# Shaping a minibinder against a truncated hemoglobin

A tryptophan, flanked by methionines and phenylalanines, marked this site on a group II truncated hemoglobin from Alphaproteobacteria. The target chain shown may be just one domain of the protein.

Target: MAGAVAQGVSPFERIGGRKRLSQVVDRFYALMDEDPAYASLRAMHADDLSPMRSSLTDFLTAWMGGPRDWFEQRPGACIMSAHARLGVTRETADQWVAAMSRALRDTVDDAPLVEAMLGALTQMSRGMARTPA

Starting binder, 82 residues: SEEFYKKFEEYLPILEEAAKNGDVETYRRVLKELFRLVRRSDISEEEKYDKKLELMDILIRTIPPDLWEVYDEVKKEEEAEQ

Predicted starting complex, target first:
Amino acid sequence: MAGAVAQGVSPFERIGGRKRLSQVVDRFYALMDEDPAYASLRAMHADDLSPMRSSLTDFLTAWMGGPRDWFEQRPGACIMSAHARLGVTRETADQWVAAMSRALRDTVDDAPLVEAMLGALTQMSRGMARTPA
Amino acid sequence: SEEFYKKFEEYLPILEEAAKNGDVETYRRVLKELFRLVRRSDISEEEKYDKKLELMDILIRTIPPDLWEVYDEVKKEEEAEQ
Repeated sequence: MAGAVAQGVSPFERIGGRKRLSQVVDRFYALMDEDPAYASLRAMHADDLSPMRSSLTDFLTAWMGGPRDWFEQRPGACIMSAHARLGVTRETADQWVAAMSRALRDTVDDAPLVEAMLGALTQMSRGMARTPA
Repeated sequence: SEEFYKKFEEYLPILEEAAKNGDVETYRRVLKELFRLVRRSDISEEEKYDKKLELMDILIRTIPPDLWEVYDEVKKEEEAEQ
């Protein structure tokens, strides 16, 4: 399984494996449910968030260098293109990143890793929310 | 034009092979060339947007977040050019 090629521990191992990622995701969705700052983002989601929790946890697991089930179950997945076609707005994309930032900082002690994750997630968010050329 | 698409298609497998082999220097270099190729091409702005999305989908499945600094470096160079 191709993945991390850098010397040393993978980001998946550094963050504490699937257990820690599940905690991040749980915190993320709790914030989305509870904080009015994320109301627009919450409105885009179904009443039951359980499938979303599982899928996001599996995606982060694969992306961070853990088991790659998420990608293997979705061969040819076009994450960026699919979200761009859904019309993700700058507002909801910003809310997503803001909630994830709080979730990561609340649950993960490895500040350099948190910064790397947020940098990448911010770039994804900006790419999905169509920007004028 | 057709020259852009030909070059773009030639670079993609090199990028993917570099990621598979852990060749960060080749990955960085080819990624920079791909973004430069898109920026300097005569294709439409809509097509440039689509190609940038395609490149990000490749990044997502090939490199983990701690290696996305190569992408940050490319973006900073793009911003510095304009």

All structures and outcomes here came from computation, and no affinity was measured. In each round a script edited the template, meaning the best design so far, and the variant was compared with it.

The starting binder used helices 3 and 4. Its I60 lay against target F59, F71, I79, M80 and M124, while its P65 met target W63, M64 and M117.

## The rim at target Q123 and R130

Round 1 tried D72->N in helix 4, where the aspartate grazed target Q123. The variant was predicted to bind more weakly. No reliable pose emerged, and so light a contact did not explain the loss.

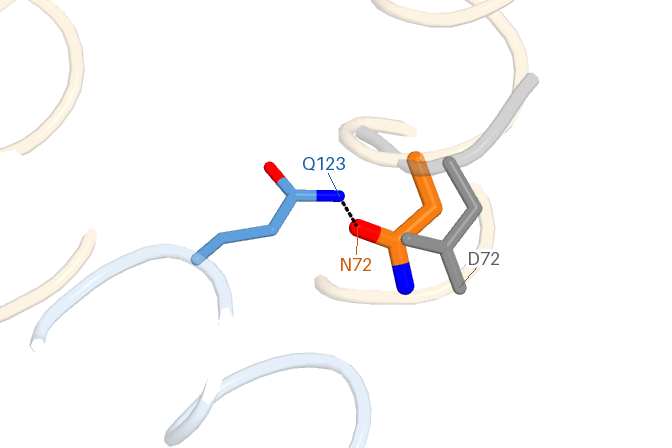
D72->N beside target Q123, with the old side chain gray, the new one orange and target residues blue. In every panel, a dashed line is a polar contact in that particular model; the discussion ignores those that don't recur across predictions.

Round 2 made Y49->E in helix 3. The tyrosine had rested against target R130 and hydrogen-bonded to the backbone of target G127. This was a poorer predicted binder, with uncertain placement. A nearby arginine was evidently not enough to make an acid suit this position.

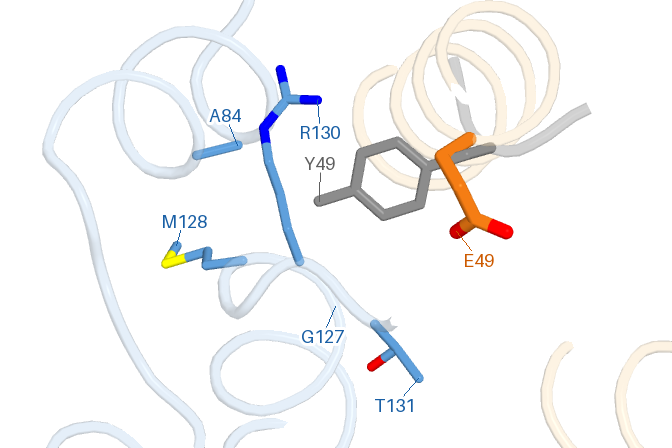
Y49->E near target G127 and R130.

Round 3 combined K32->A + Y49->Q + I63->L + K76->R. Y49 had the contacts just described, loop residue I63 brushed target W63, and neither lysine engaged the target. The set came out ahead in the prediction and became the template. L63 formed a backbone hydrogen bond with target W63, and binder P65 reached target P11. Q49 only skimmed target G127 and R130, and binder D57 lost its bond to target M80's backbone. A better-seated loop may have helped, but no edit was isolated.

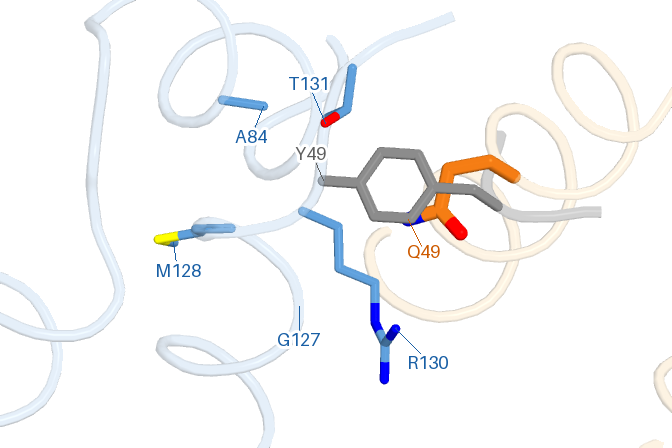
Y49->Q near target G127 and R130.

Round 4 returned to D72->N, with the aspartate still just reaching target Q123. This time the variant was predicted to bind more tightly, and it was kept. N72 hydrogen-bonded to that glutamine, binder D57 regained its bond to target M80, and binder L53 reached target S81. An amide can both donate and accept hydrogen bonds, but given round 1, any benefit apparently depended on the surrounding design.

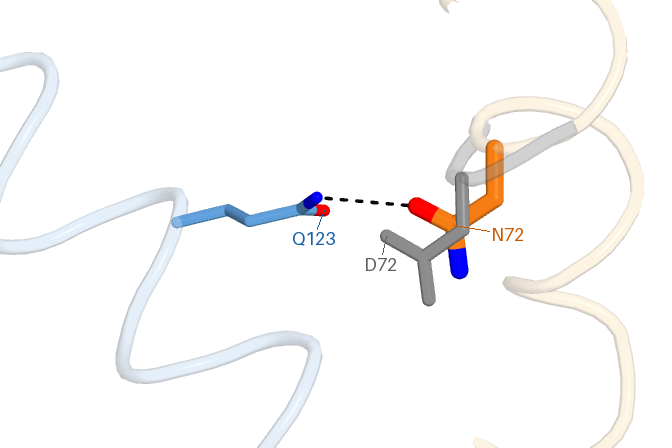
D72->N beside target Q123.

## The target M80 patch and the binder's loop

Round 5 tested Q49->L + L53->V + D66->L. Q49 had glanced off target R130, L53 in helix 3 covered target M80 and S81, and D66 in helix 4 met target P11. The result was a much poorer predicted binder that could not be placed reliably. Valine's weak helix preference or the loss of polar rim residues might have contributed.

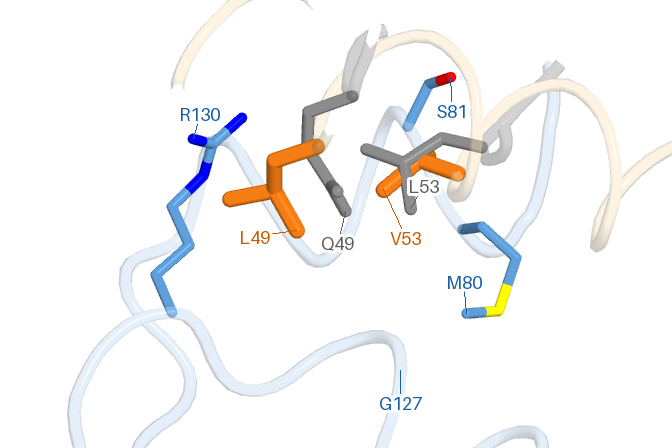
L53->V and Q49->L near target M80, S81 and R130.

In round 6, L53->F + D66->G again replaced the residues facing target M80, S81 and P11. The pair fell far behind in the prediction. F53 extended its reach to target A84, G127 and R130, and binder D50 gained a salt bridge to that arginine. However, G66 left the target, and binder W68 lost a hydrogen bond to target Q123. Those losses, or glycine's flexibility, may have outweighed the added contacts.

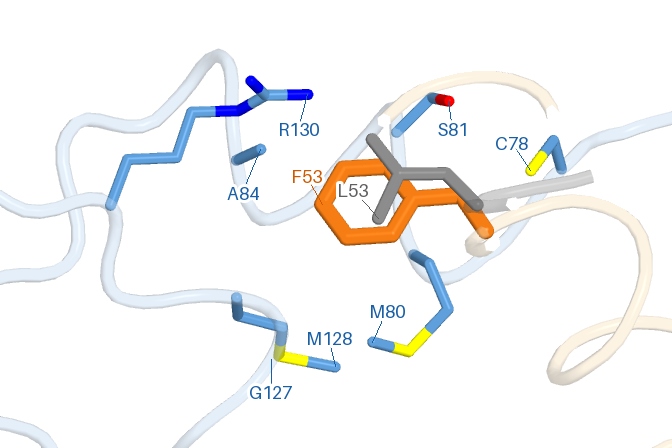
L53->F among target M80, S81, A84 and R130.

Round 7 brought L63->I + P64->R + Y71->L. L63 had bonded through its backbone to target W63, P64 lightly touched target P11 and W63, and Y71 leaned on target Q123. Predicted binding was far weaker, with no dependable pose. Removing a proline could have loosened the turn into helix 4, though the other edits also remained suspects.

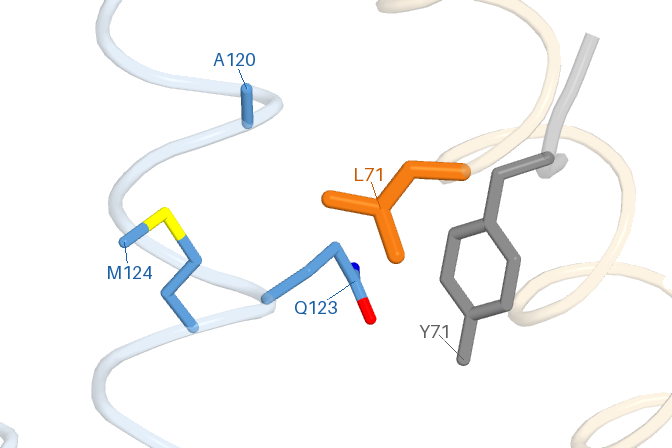
Y71->L near target A120, Q123 and M124.

Round 8 applied Q49->Y + L53->W + R61->E + D66->P. Positions 49, 53 and 66 faced target R130, M80 and P11 respectively, while R61 lay against target F71 and bonded through its backbone to target R68. The variant came out far behind in the prediction and found no convincing placement. Crowding, charge reversal and a stiffened backbone were all plausible causes.

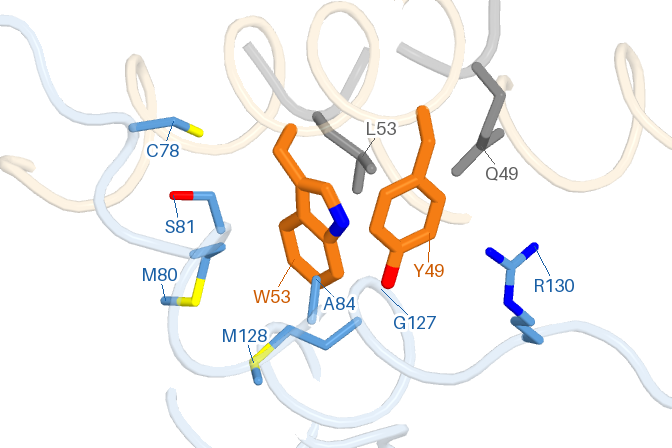
L53->W and Q49->Y near target M80, S81 and R130.

## Target M124 and the backbone around I79

Round 9 changed only W68->F, in helix 4. The tryptophan had covered target A120 and M124 and hydrogen-bonded to target Q123. The variant was predicted to bind much more weakly. F68 touched target A120 and Q123 but missed M124. Binder K75 picked up a bond to target Q123, while positions 68 and 72 lost theirs. The indole probably supplied both reach and an NH donor that phenylalanine lacked.

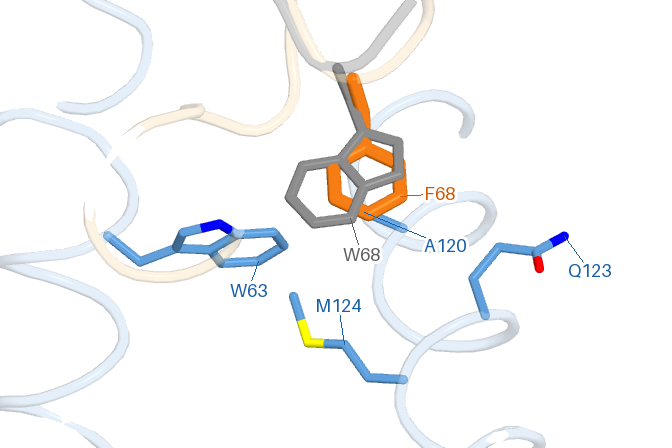
W68->F near target A120, Q123 and M124.

Round 10 was D57->K, in helix 3. The aspartate had nestled against target C78, I79 and M80, hydrogen-bonding to the backbone of the latter two. Lysine gave a far poorer predicted binder, with no trustworthy pose. A short carboxylate can accept bonds from backbone NH groups, which a long, positive side chain presumably could not replace.

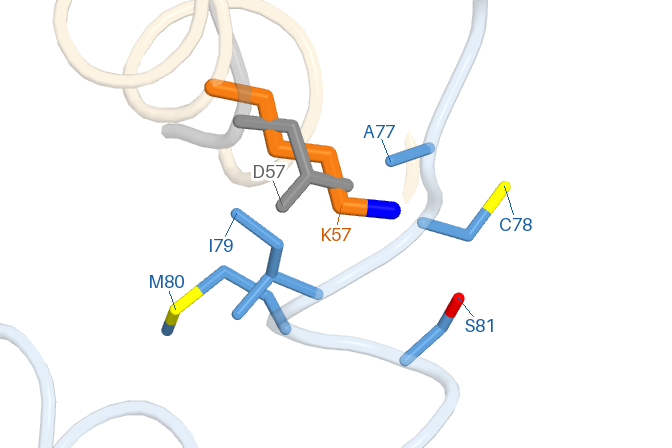
D57->K near target C78, I79 and M80, with the variant laid onto the template's pose.

Round 11 paired L53->A + L63->A, trimming the leucine over target M80 and S81 and the one bonded to target W63. Predicted binding weakened sharply. A63 kept the backbone bond, but A53 scarcely reached target M80. Binder D66 lost target P11, and binder W68 and N72 lost their bonds to target Q123, suggesting a shift across the interface.

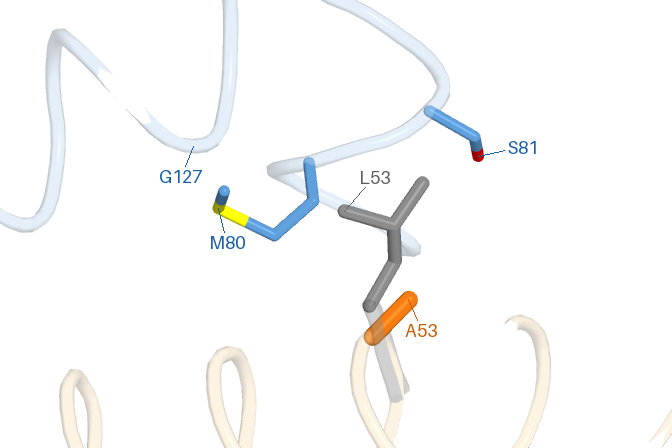
L53->A near target M80 and S81.

## The binder's outer surface and the middle of the site

Round 12 introduced T26->K + I58->T + E69->Y, in helices 2, 3 and 4. None of the old residues consistently touched the target. The variant was a better predicted binder and took over as the template. The new residues also stayed clear of the target, so contacts did not explain the gain.

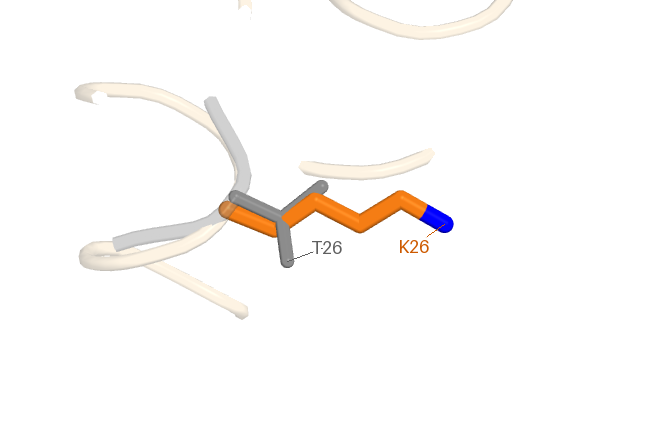
T26->K, with no target residue close enough to draw.

Round 13 tried I60->G + T62->V + P65->S + Y71->W. I60 had sat among target F59, F71, M80 and M124, and P65 among target P11, W63, M64, A116 and M117. Y71 met target Q123, and T62 had no lasting partner. The set landed far behind in the prediction, without a credible pose. Stripping nonpolar contact from positions 60 and 65 was a likely, though unisolated, cause.

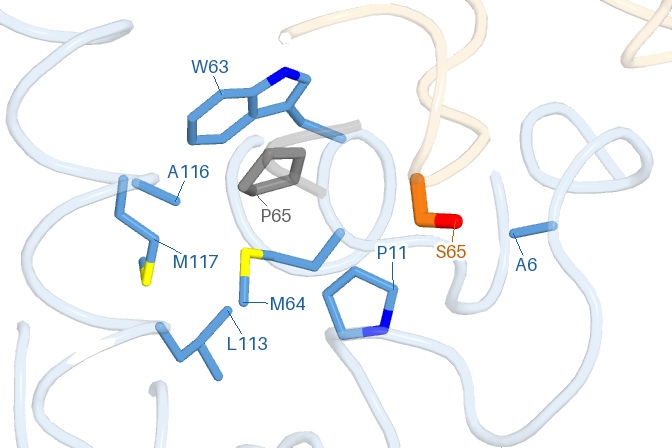
P65->S near target P11, W63, M64 and M117, with the variant laid onto the template's pose.

Round 14 made L53->D + E78->V. L53 still covered target M80 and S81, while E78 in helix 4 was off the interface. The pair was predicted to bind more tightly and was carried forward. D53 stayed against target M80 and formed a salt bridge with target R130, while V78 made no contact. Binder R61 gained a bond to target F71's backbone, and binder D57 and I60 let go of target M80. The charge pairing plausibly helped, although E78->V could have contributed.

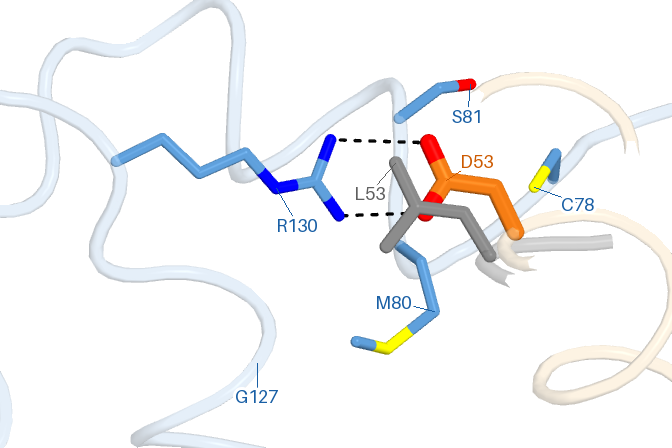
L53->D near target M80 and R130.

Round 15 tested R40->E at a helix 2 position with no regular target partner. Predicted binding was essentially unchanged, and the template kept R40. Glutamate did not engage the target either, which probably explained the tolerance.

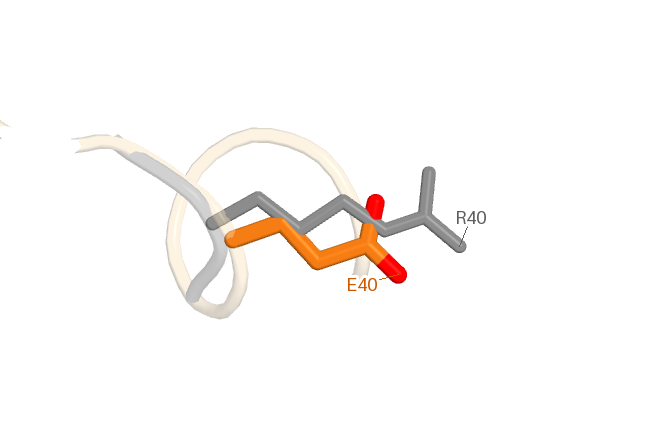
R40->E, with no target residue close enough to draw.

## The turn against target W63

Round 16 combined K20->R + P64->D + P65->A + D66->N. K20 in helix 1 had brushed target M1 and A4, and P64 had skimmed target P11, W63 and M64. P65 filled the patch around target W63, and D66 met target P11. This was a much poorer predicted binder, and its pose was unresolved. Losing both prolines may have cost the turn its shape.

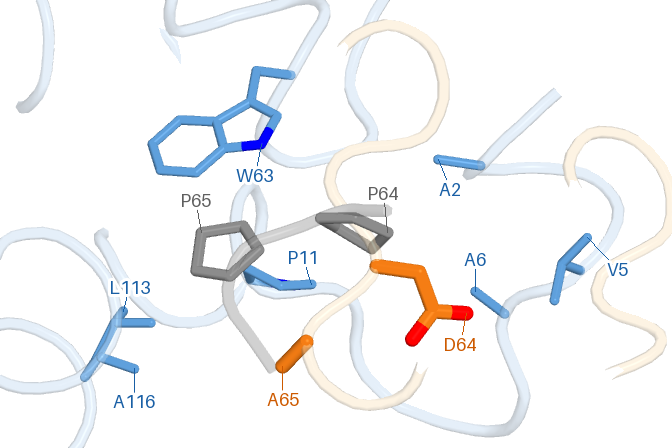
P65->A and P64->D near target P11 and W63, with the variant laid onto the template's pose.

Round 17 applied K20->P + L63->V + P65->S + N72->D. K20 lay lightly by target M1 and A4, L63 and P65 engaged target W63 and its surroundings, and N72 bonded to target Q123. The variant was predicted to bind far more weakly. P20 made no contact, V63 lost the backbone bond, and S65 retained only target W63. D72 still bonded to target Q123, though binder W68 no longer did. The thinner contact at the turn was a likely contributor, as was a proline in helix 1.

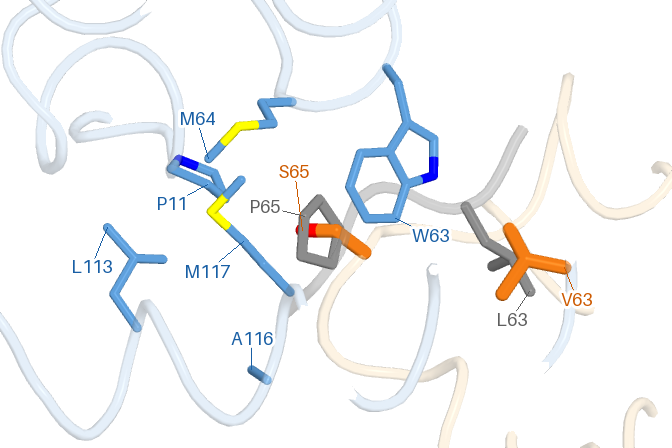
P65->S and L63->V near target P11, W63 and M117.

## What the target favored

The best design came from round 14 and retained the edits of rounds 3, 4 and 12. It was a far better predicted binder than the start, with a confidently modelled interface.

Final binder: SEEFYKKFEEYLPILEEAAKNGDVEKYRRVLAELFRLVRRSDISEEEKQDKKDELMDTLIRTLPPDLWYVYNEVKREVEAEQ

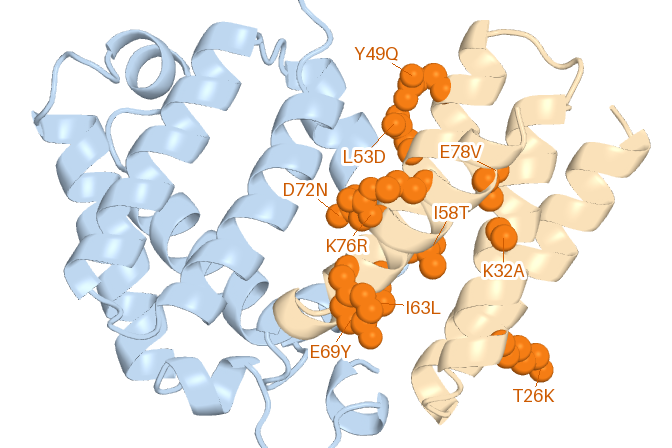
The final complex, with the target pale blue, the binder pale orange and side chains that differ from the start as orange spheres.

The predictions favored a nonpolar center with specific polar contacts around it. The clearest evidence, from single edits, supported binder D57 as a short acceptor for the backbone at target I79, and binder W68 as a large ring that covered target M124 and bonded to Q123. Binder N72 also suited that glutamine, but only in the edited background.

Combined edits gave softer support for a branched hydrophobe at binder 60, against target F59, F71, I79 and M124, and for leucine at 63 and proline at 65, beside target W63. Binder R61 bonded to the backbone of target F71, R74 and A77. Target R130 was best met by aspartate at binder 53, with glutamine at 49.

The predictions argued against lysine at binder 57, phenylalanine at 68 and glutamate at 49. Every set that replaced binder P64, P65 or D66 also fared far worse, so the turn looked best left intact.